The binder covers a broad surface of its target, a MerR-family DNA-binding transcriptional regulator from Actinomycetes: the N-terminal tail, short neighbouring strands and the sides of several helices. Every structure and outcome here is a computed prediction, with no laboratory measurement behind it.

The target sequence is: MSFYSPAQVSEETGFSIDTLRYYEKIGLLPDVGRTAGGRRRFSDDNLNLLRLLRCLRDTGMPIADMLRFVQLLRAGEERRRERLAVLREHDRRVSEQIARLREHQRLIRHKIDVYERAGCAPGS

The starting antibody Fv is: VH: EVQLVQSGAEVKKPGSSVKVSCKASGYTIIFGRIHWVRQAPGQSLEWIGYIYAFNGRADYNQKFKNRATLTVDNPTNTAYMELSSLRSEDTAFYYCVNGYNSELYWGQGTLVTVSS VL: DIQLTQSPSTLSASVGDRVTITCRASESVTKKKKSDITWFQQKPGKAPKLLMYADDDLSSGVPSRFSGSGSGTEFTLTISSLQPDDFATYYCQQNYHKQHSFGQGTKVEVK

Here is the predicted structure of the unmutated complex.
């Protein structure tokens, strides 16, 4: 049970210190405390939210959707259906992205087959 | 005012269970990681575990993993700690703890007495 | 699991004394140059109060006579000039691993 420095949070979450400042500025990371000397100090609540944001960001959720999701979380359980709708739309986008990546992978594999069947280095 | 308010003292028989509540007021616990700590009279502090409010995932002190259950009811802004198979050595003050906006808030404590 | 051992278990002191409490971890709790050691003060019949986190950062409203230092496996809490309000039990806690743990406590009592 403690608070954390920006450096500790950056190491634990993988976000840069500049990203943490930006997330606080735009309201994506609310309720960040300060020391008497004015330095940021992060709670366990902040770390937990940042780990969630890492997952959403790493799967390609736009910042605007991340903001909406956090606002809905703060609004409480009466907004559960709205939160679910944001996640379902994101899941749909991720599925489309997987399909596109698989199509590109088929092209790459085809190119590999072409070069392997040629049996010789390209003449350039 | 931000505060954590726990349920009242309980007297339990060996082998029974107890469920202590911890209601937060003045803020939502949805982002919280709520810790539970106990202290037997005249003894040191002992960490029981914590729970993430938004998804209900908990991590426990291995000593308690088979007997303790942490839950959160987000609509009522309330965390719970349940301890089963009670023994006399479980007699202690039980505290909930949460860090919010630069401050560490403790519940007032709940005395659980286990006696035959 | 990280075990924390405090010394001494009991310390008799007078107002104005310099008091030092040691917390030893069974393995290192320092990553880079910061440690996850927290200090609490507890008075009889009350919940613990946060004094210090990240081994040397004072909590809001804590007097400057309290200070912390250490790294690796050994950490200290120092009270530069003991005041009547400082007679209490002090606990260290590590948050470095998921299996959080407390020291057994150090009681600071009037001589």
């Amino acid at each position: 049970m403690s608070f954390y420095s920006p450096a500790q949070v950056s190491e634990e979450t993988g976000f840069s210190i500049d990203t943490l400042r930006y997330y606080e500025k735009i309201g994506l990371l609310p309720d960040v405390g300060r020391t008497a000397g004015g330095r940021r100090r992060f709670s366990d609540d902040n770390l937990n939210l940042l780990r969630l944001l890492r997952c959403l960001r790493d799967t390609g959720m736009p910042i605007a959707d991340m903001l909406r999701f956090v606002q809905l979380l703060r609004a409480g359980e009466e907004r559960r259906r709205e939160r679910l709708a944001v996640l379902r739309e994101h899941d749909r986008r991720v599925s489309e992205q997987i399909a596109r990546l698989r199509e590109h992978q088929r092209l790459i594999r085809h190119k590999i087959d072409v070069y392997e069947r040629a049996g010789c280095a390209p003449g350039s | 005012e931000v505060q954590l308010v726990q349920s009242g003292a309980e007297v339990k028989k060996p082998g029974s269970s107890v469920k202590v509540s911890c209601k937060a007021s003045g803020y939502t616990i949805i982002f919280g990681r709520i810790h539970w700590v106990r202290q037997a009279p005249g003894q040191s502090l002992e960490w029981i575990g914590y729970i993430y409010a938004f998804n209900g995932r908990a991590d426990y002190n291995q000593k308690f993993k088979n007997r303790a259950t942490l839950t959160v009811d987000n609509p009522t802004n309330t965390a719970y700690m349940e301890l089963s198979s009670l023994r006399s050595e479980d007699t202690a003050f039980y505290y909930c703890v949460n860090g919010y906006n630069s401050e560490l808030y403790w519940g007032q404590g709940t005395l659980v007495t286990v006696s035959s | 699991d990280i075990q924390l051992t405090q010394s001494p278990s009991t310390l008799s002191a007078s107002v104005g004394d310099r008091v030092t409490i040691t917390c030893r971890a069974s393995e290192s709790v320092t990553k880079k140059k910061k440690s996850d050691i927290t200090w609490f003060q507890q008075k009889p019949g009350k919940a613990p109060k946060l004094l210090m986190y990240a081994d040397d950062d004072l909590s809001s409203g804590v007097p400057s006579r309290f200070s912390g230092s250490g790294s690796g496996t050994e950490f200290t809490l120092t009270i530069s000039s003991l005041q009547p309000d400082d007679f209490a039990t002090y606990y260290c806690q590590q948050n470095y691993h998921k299996q959080h743990s407390f020291g057994q406590g150090t009681k600071v009592e009037v001589k």

Numbering runs sequentially along each chain, without an antibody numbering scheme. Binder residues carry VH or VL, and all others belong to the target. Each mutant is built from and compared with the reference, the best design so far.

## VH position 99

Would VH Gly99Ser hurt the binder's grip on the target? Yes, it is predicted to weaken binding. This CDR-H3 glycine only grazes Ser43 and Asp45. The serine mutant cannot be placed reliably, so contacts offer no explanation.

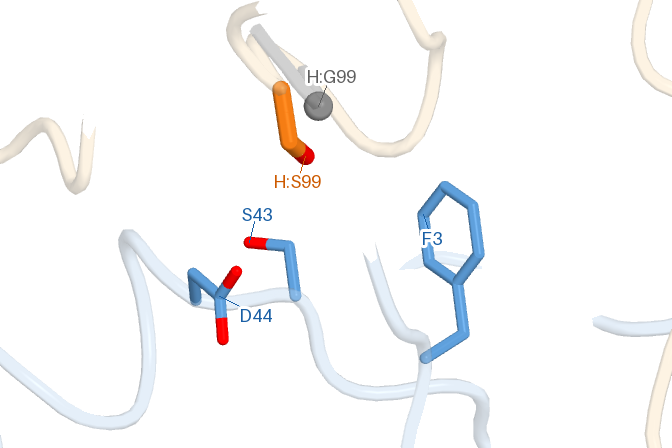
VH Gly99Ser is shown near Phe3, Ser43 and Asp44, with the old side chain gray, the new one orange and target residues blue. Only one of the repeated predictions is pictured each time, with dashes for its possible hydrogen bonds; the text counts only contacts that most of the models share.

## CDR-H1 and CDR-L1

Is binding lost with VH Gly32Met/VL Ser35Asn? Yes, predicted binding declines sharply. The glycine lies lightly against Asp45 and Asn48, while the serine has no stable partner. The mutant's placement is uncertain, and neither substitution can be singled out.

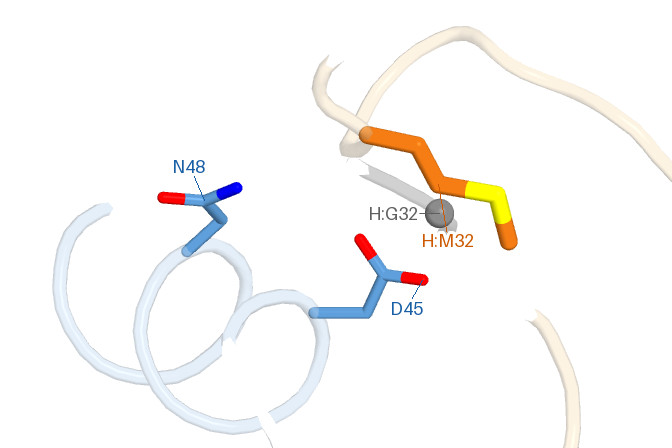
VH Gly32Met is shown with Asp45 and Asn48.

## VL position 95

Does VL Asn95Arg at least match the reference? No, its predicted binding falls short. The CDR-L3 asparagine rests against Met1 and hydrogen-bonds to its backbone. With no dependable model of the mutant complex, what arginine does here is unclear.

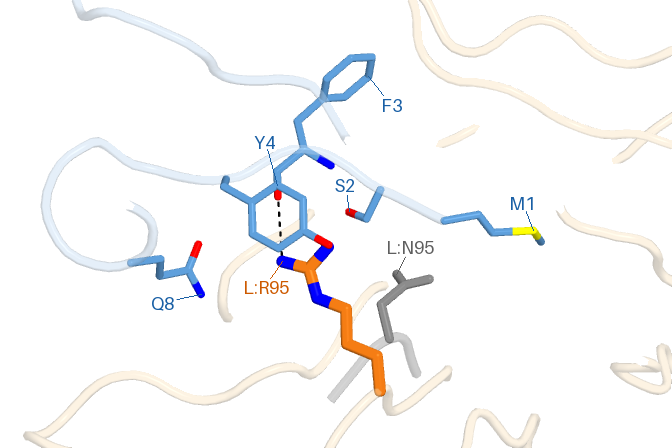
VL Asn95Arg is shown beside Met1, Ser2, Phe3, Tyr4 and Gln8.

## The VH loops and CDR-L3

Is VH Phe31Leu/Tyr52Arg/Tyr100His with VL Asn95Arg a gain-of-affinity combination? Yes, predicted affinity improves, and this mutant becomes the reference.

VH Leu31 keeps the phenylalanine's contacts with Leu49 and Leu73, drops Arg74, and hydrogen-bonds to Asn48 through its backbone. VH His100 trades contact with Asp31 for a hydrogen bond to Asp45. VL Arg95 leaves Met1 to lie along Ser2 and Tyr4, bonding to Gln8 and the Phe3 backbone. VH Arg52 gives up Asn48 and sits near the like-charged Arg51.

The new hydrogen bonds may outweigh that repulsion, but no substitution earns the credit individually. VL Asn95Arg, unfavorable alone, evidently depends on its company.

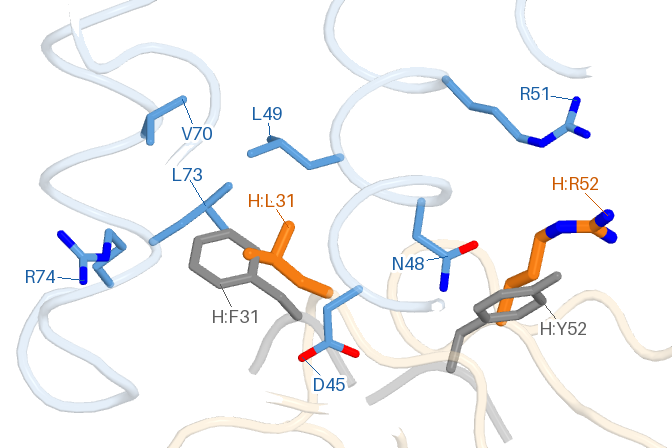
VH Phe31Leu/Tyr52Arg is shown with target residues including Asn48, Leu49, Arg51 and Leu73.

## CDR-H1, CDR-H3 and CDR-L2

Does VH Gly32Lys/Asn98Phe/Leu104Ala with VL Ser59Tyr enhance affinity? No, predicted affinity is greatly diminished. In the reference, the VH Gly32 backbone bonds to Asn48 and VH Asn98 bonds to Asp45. VH Leu104 brushes the tail, and VL Ser59 brushes Arg41. Phenylalanine cannot replace asparagine's hydrogen bond, but with no trustworthy placement, that is just one possible cause.

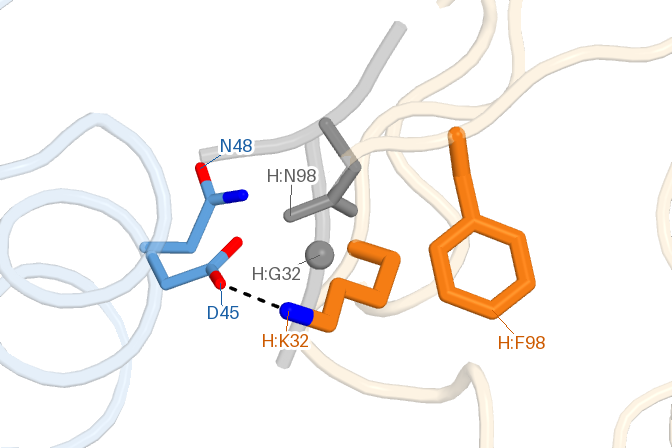
VH Gly32Lys/Asn98Phe is shown with Asp45 and Asn48.

## VH 99 with VL 34

Would VH Gly99Ser/VL Lys34Asp loosen the binder's grip? No, predicted binding holds about steady, and the reference stays. Where glycine made only glancing contact, VH Ser99 touches Phe3 and hydrogen-bonds to Asp44 and the Ser2 backbone. VL Asp34, replacing an unengaged lysine, bonds to Ser5 and touches Gln8. Extra hydrogen bonds need not bring a gain, perhaps because polar groups must shed water to form them.

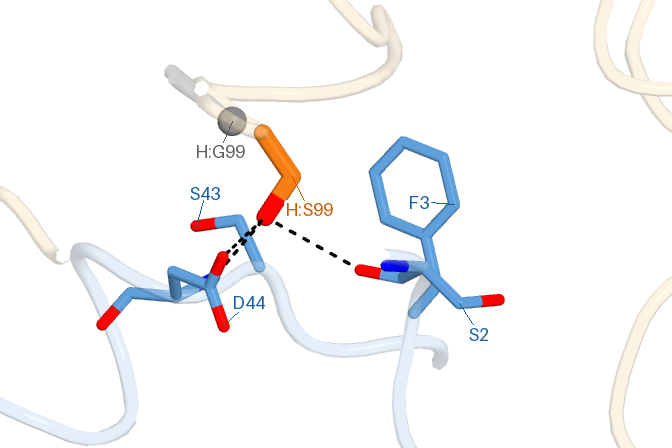
VH Gly99Ser is shown with Ser2, Phe3, Ser43 and Asp44.

## VH position 104

Is binding lost with VH Leu104Trp? Yes, the model predicts a steep decline and finds no convincing placement. The CDR-H3 leucine just reaches Met1, Ser2 and Phe3. Tryptophan may crowd the space that holds the tail, so light contact need not mean spare room.

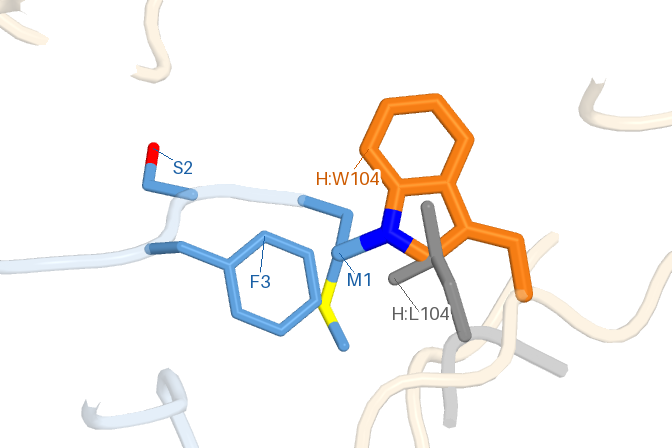
VH Leu104Trp is shown beside Met1, Ser2 and Phe3.

## VH 103 with VL 31

Is VH Glu103Asn/VL Lys31Asn at least as good as the reference? Yes, it roughly matches it in predicted binding, without replacing it. VH Asn103 skims Phe3, as the glutamate did, and also Arg41. VL Asn31 grazes Glu11 where the lysine had no steady contact, and VL Lys32 gains a salt bridge to Glu11. Both substituted positions appear peripheral.

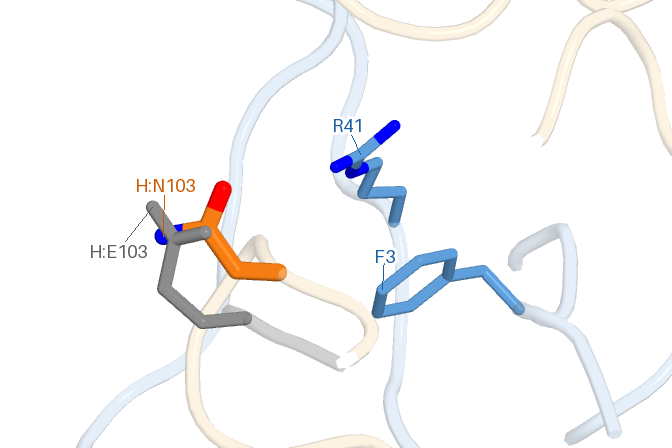
VH Glu103Asn is shown with Phe3 and Arg41.

## Beside the strands

Is VH Ser102Lys/VL Asp57Thr a gain-of-affinity pair? No, it greatly reduces predicted affinity and leaves the binding mode unresolved. The serine hydrogen-bonds to the Gly33 backbone and, through its own backbone, to Arg41. The aspartate rests on Thr35. Adding a positive charge and removing a negative one may suit these arginine-rich strands poorly.

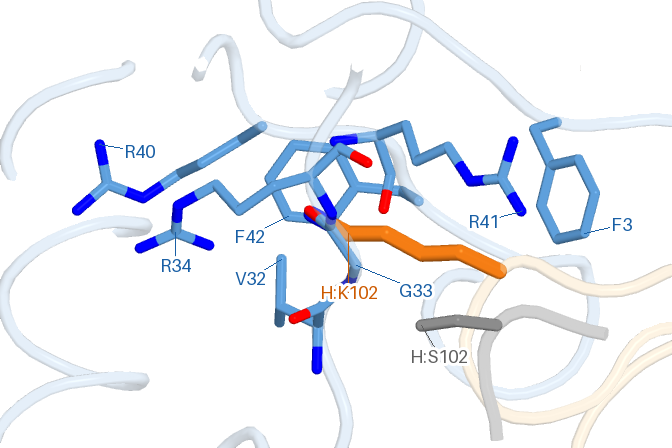
VH Ser102Lys, laid onto the earlier design's pose, is shown with target residues including Gly33, Arg34 and Arg41.

## Across both chains

Does VH Phe54Ile/Ser102Tyr with VL Leu58Ile/Gln93Asn show enhanced affinity? No, predicted affinity is far lower, with no reliable placement. The reference's VH Phe54 lies against Leu52 and Phe69, while VL Leu58 grazes Ala36 and Arg41 and VL Gln93 grazes Met1. VH Ser102 again gives way to something larger, hinting at limited room by the strands, although neither mutant isolates it.

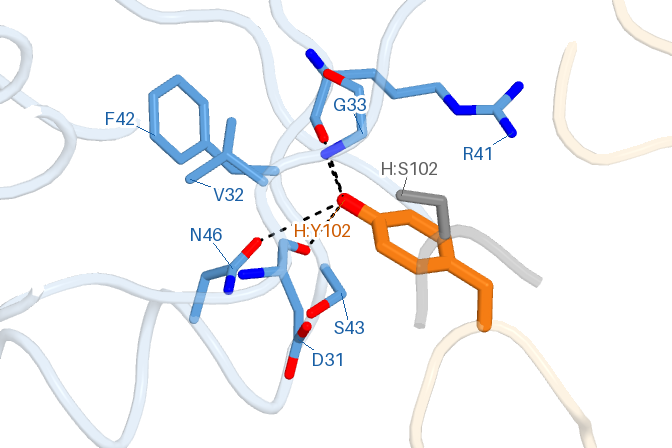
VH Ser102Tyr is shown with target residues including Asp31, Gly33 and Arg41.

## Near the tail and Asp45

Would VH His100Met with VL Thr38His/Gln93Tyr/His100Met hurt the grip? Yes, it is expected to weaken binding severely, and the complex cannot be modelled with confidence. The substitutions remove VH His100, which bonds to Asp45, and VL Thr38, which bonds to Ser2. They also reshape the surroundings of Met1, which VL Gln93 and VL His100 touch lightly. Lost bonds and crowding are both plausible causes.

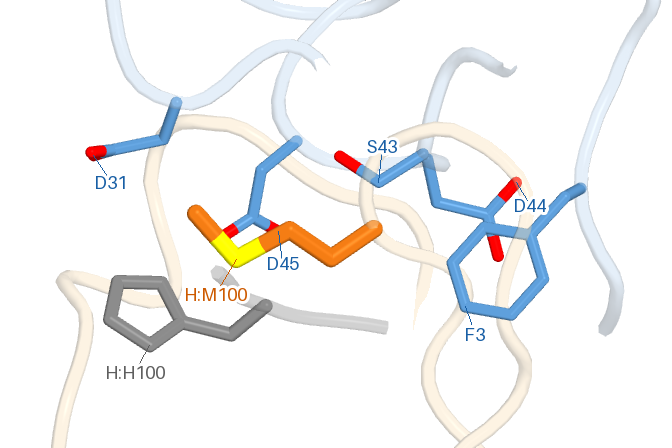
VH His100Met, laid onto the earlier design's pose, is shown with target residues including Asp31, Asp44 and Asp45.

## VH position 32

Is binding lost with VH Gly32Met alone? No, predicted binding improves, making this the reference. Methionine keeps the backbone bond to Asn48 and adds a side chain against Asp45, probably filling space that glycine left empty. Elsewhere, VH His100 reaches Asp31 and the VL Leu58 backbone bonds to Arg41, while VH Leu31 loses Leu49. The earlier setback with this substitution may reflect its partner, VL Ser35Asn, or the different background.

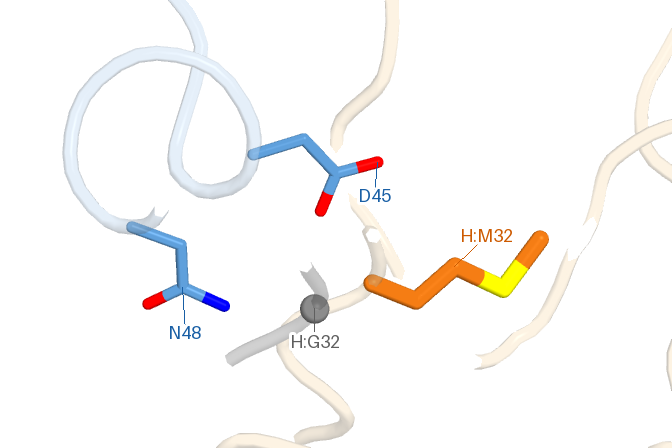
VH Gly32Met is shown beside Asp45 and Asn48.

## CDR-H1, CDR-H2 and CDR-L3

Can VH Tyr27Ile/Leu31Ala/Phe54Leu with VL Arg95Pro equal the reference? No, it falls short in predicted binding. VH Ile27 loses the tyrosine's faint contacts, VH Ala31 lets go of Leu73 and Arg74, and VH Leu54 leaves Leu52. VL Pro95 still touches Ser2 but cannot donate arginine's hydrogen bonds to Phe3 and Gln8. Smaller side chains seem to thin the interface in several places at once.

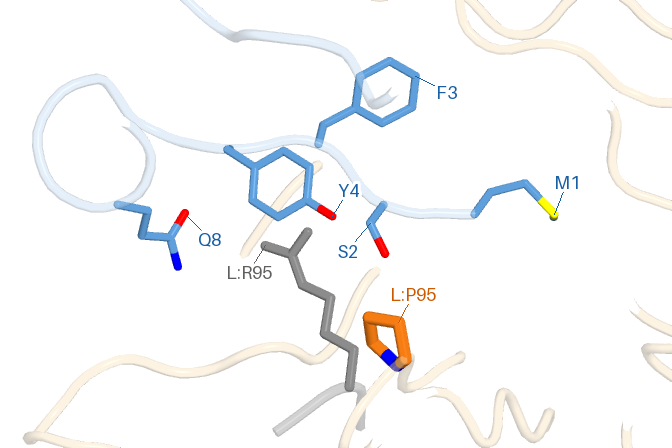
VL Arg95Pro is shown with Met1, Ser2, Phe3, Tyr4 and Gln8.

## Around Met1

Does VH His35Arg/VL Gln93Met bring a gain of affinity? No, predicted affinity drops heavily, and no clear binding mode emerges. The histidine both cradles Met1 and bonds to Asp44, while the glutamine grazes Met1. Arginine could complement Asp44 in charge but may be too long here. The VL substitution could equally be responsible.

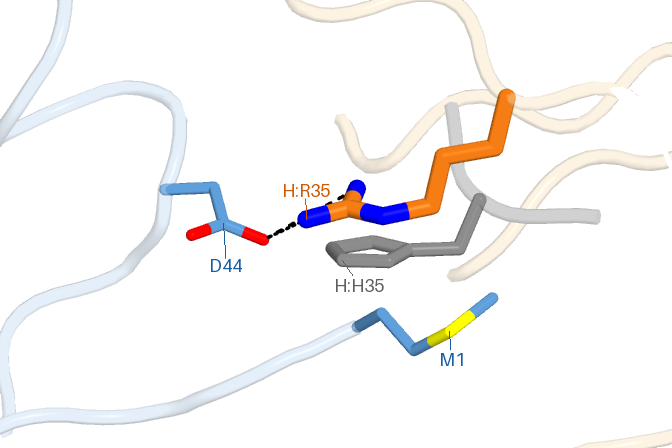
VH His35Arg is shown with Met1 and Asp44.

## Within CDR-H3

Does VH Asn98Ser/Asn101Gln show enhanced affinity? No, computed affinity is diminished. VH Ser98 preserves the bond to Asp45, and VH Gln101 adds a hydrogen bond to the existing contact with Asp31. These contacts do not account for the decline.

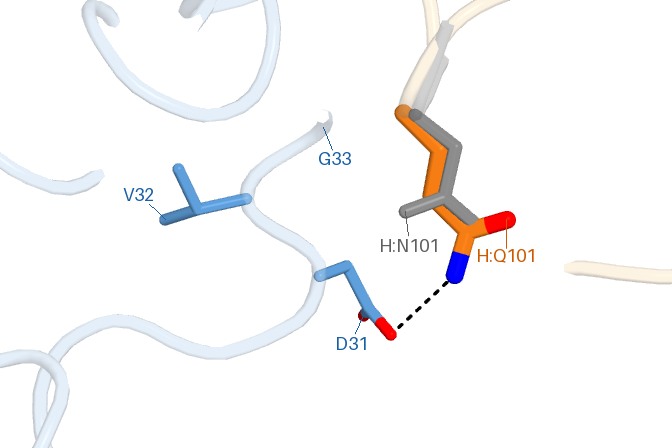
VH Asn101Gln is shown with Asp31, Val32 and Gly33.

## VH 33 with VL 100

Would VH Arg33Thr/VL His100Tyr hurt the binder's grip? No, it is predicted to improve it, and the mutant becomes the reference. Threonine gives up a salt bridge to Asp44 but still touches that residue and keeps the hydrogen bonds to Asp45 and Asn48. It also removes a positive charge near Arg51. VL Tyr100 leans against Met1, where histidine bonded to the backbone. Less repulsion, a snugger fit around Met1, or both may explain the gain.

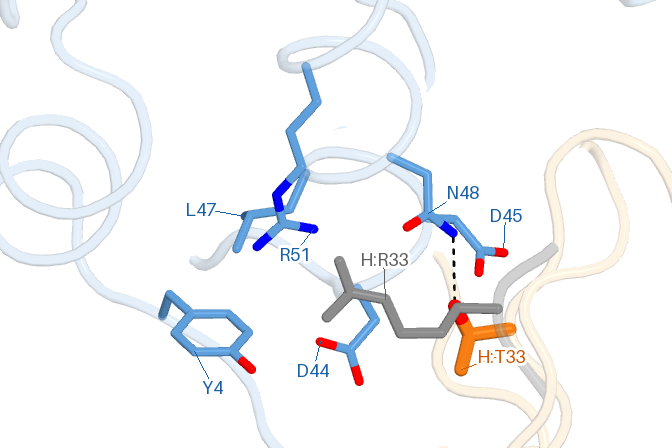
VH Arg33Thr is shown with target residues including Asp44, Asp45, Asn48 and Arg51.

## VH position 30

Is binding lost with VH Ile30Trp? No, predicted binding strengthens, and this mutant takes over as the reference. Isoleucine touches Leu73, whereas tryptophan reaches Leu52, Phe69 and Leu87, a hydrophobic patch that probably suits its broad ring. Nearby, VH Tyr27 now covers Leu73, and VH Thr28 bonds to Arg83 and the Leu73 backbone. Some VL contacts with Thr35 and Arg41 lapse.

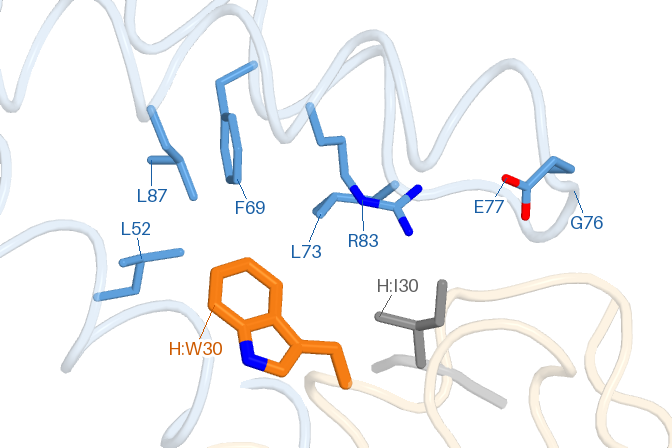
VH Ile30Trp is shown with target residues including Leu52, Phe69, Leu73 and Leu87.

## What the target wants

The best design carries VH Ile30Trp/Phe31Leu/Gly32Met/Arg33Thr/Tyr52Arg/Tyr100His and VL Asn95Arg/His100Tyr. Its interface is modelled with confidence, and its predicted binding is far better than that of the starting antibody.

Its sequence is: VH: EVQLVQSGAEVKKPGSSVKVSCKASGYTIWLMTIHWVRQAPGQSLEWIGYIRAFNGRADYNQKFKNRATLTVDNPTNTAYMELSSLRSEDTAFYYCVNGHNSELYWGQGTLVTVSS VL: DIQLTQSPSTLSASVGDRVTITCRASESVTKKKKSDITWFQQKPGKAPKLLMYADDDLSSGVPSRFSGSGSGTEFTLTISSLQPDDFATYYCQQRYHKQYSFGQGTKVEVK

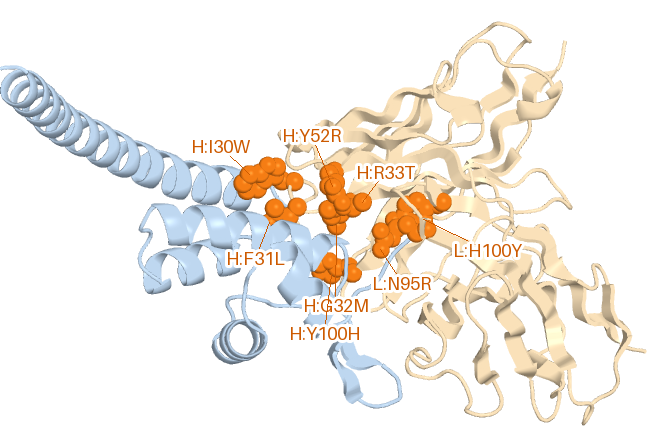
The whole final complex is shown with the target pale blue, the binder pale orange and side chains that differ from the start as orange spheres.

On the helices, the predictions favor substantial hydrophobic side chains against Leu52, Phe69, Leu73 and Leu87, supplied by VH Trp30, Leu31 and Phe54. Tryptophan at VH 30 and methionine at VH 32, against Asp45, are the substitutions with individual support.

At the tail, they favor enclosing Met1 with VH His35, Val37, Val97, Leu104 and Trp106 and VL Tyr100 and Phe102, while VL Leu50 and Tyr53 cover Phe3. Around Asp31, Asp44, Asp45 and Asn48, they favor uncharged hydrogen-bonding residues such as VH Thr33, Asn98 and His100. The strands appear to suit a small VH Ser102 and an acidic VL Asp57 facing Arg39.

The predictions argue against tryptophan at VH 104. More tentatively, since the substitutions came in groups, they discourage enlarging VH 35 or 102, shrinking VH 31 and 54, and losing hydrogen bonds to Asp45. Extra polar contacts alone do not ensure a predicted gain, and a substitution that fares poorly in one background may be worth retesting in another.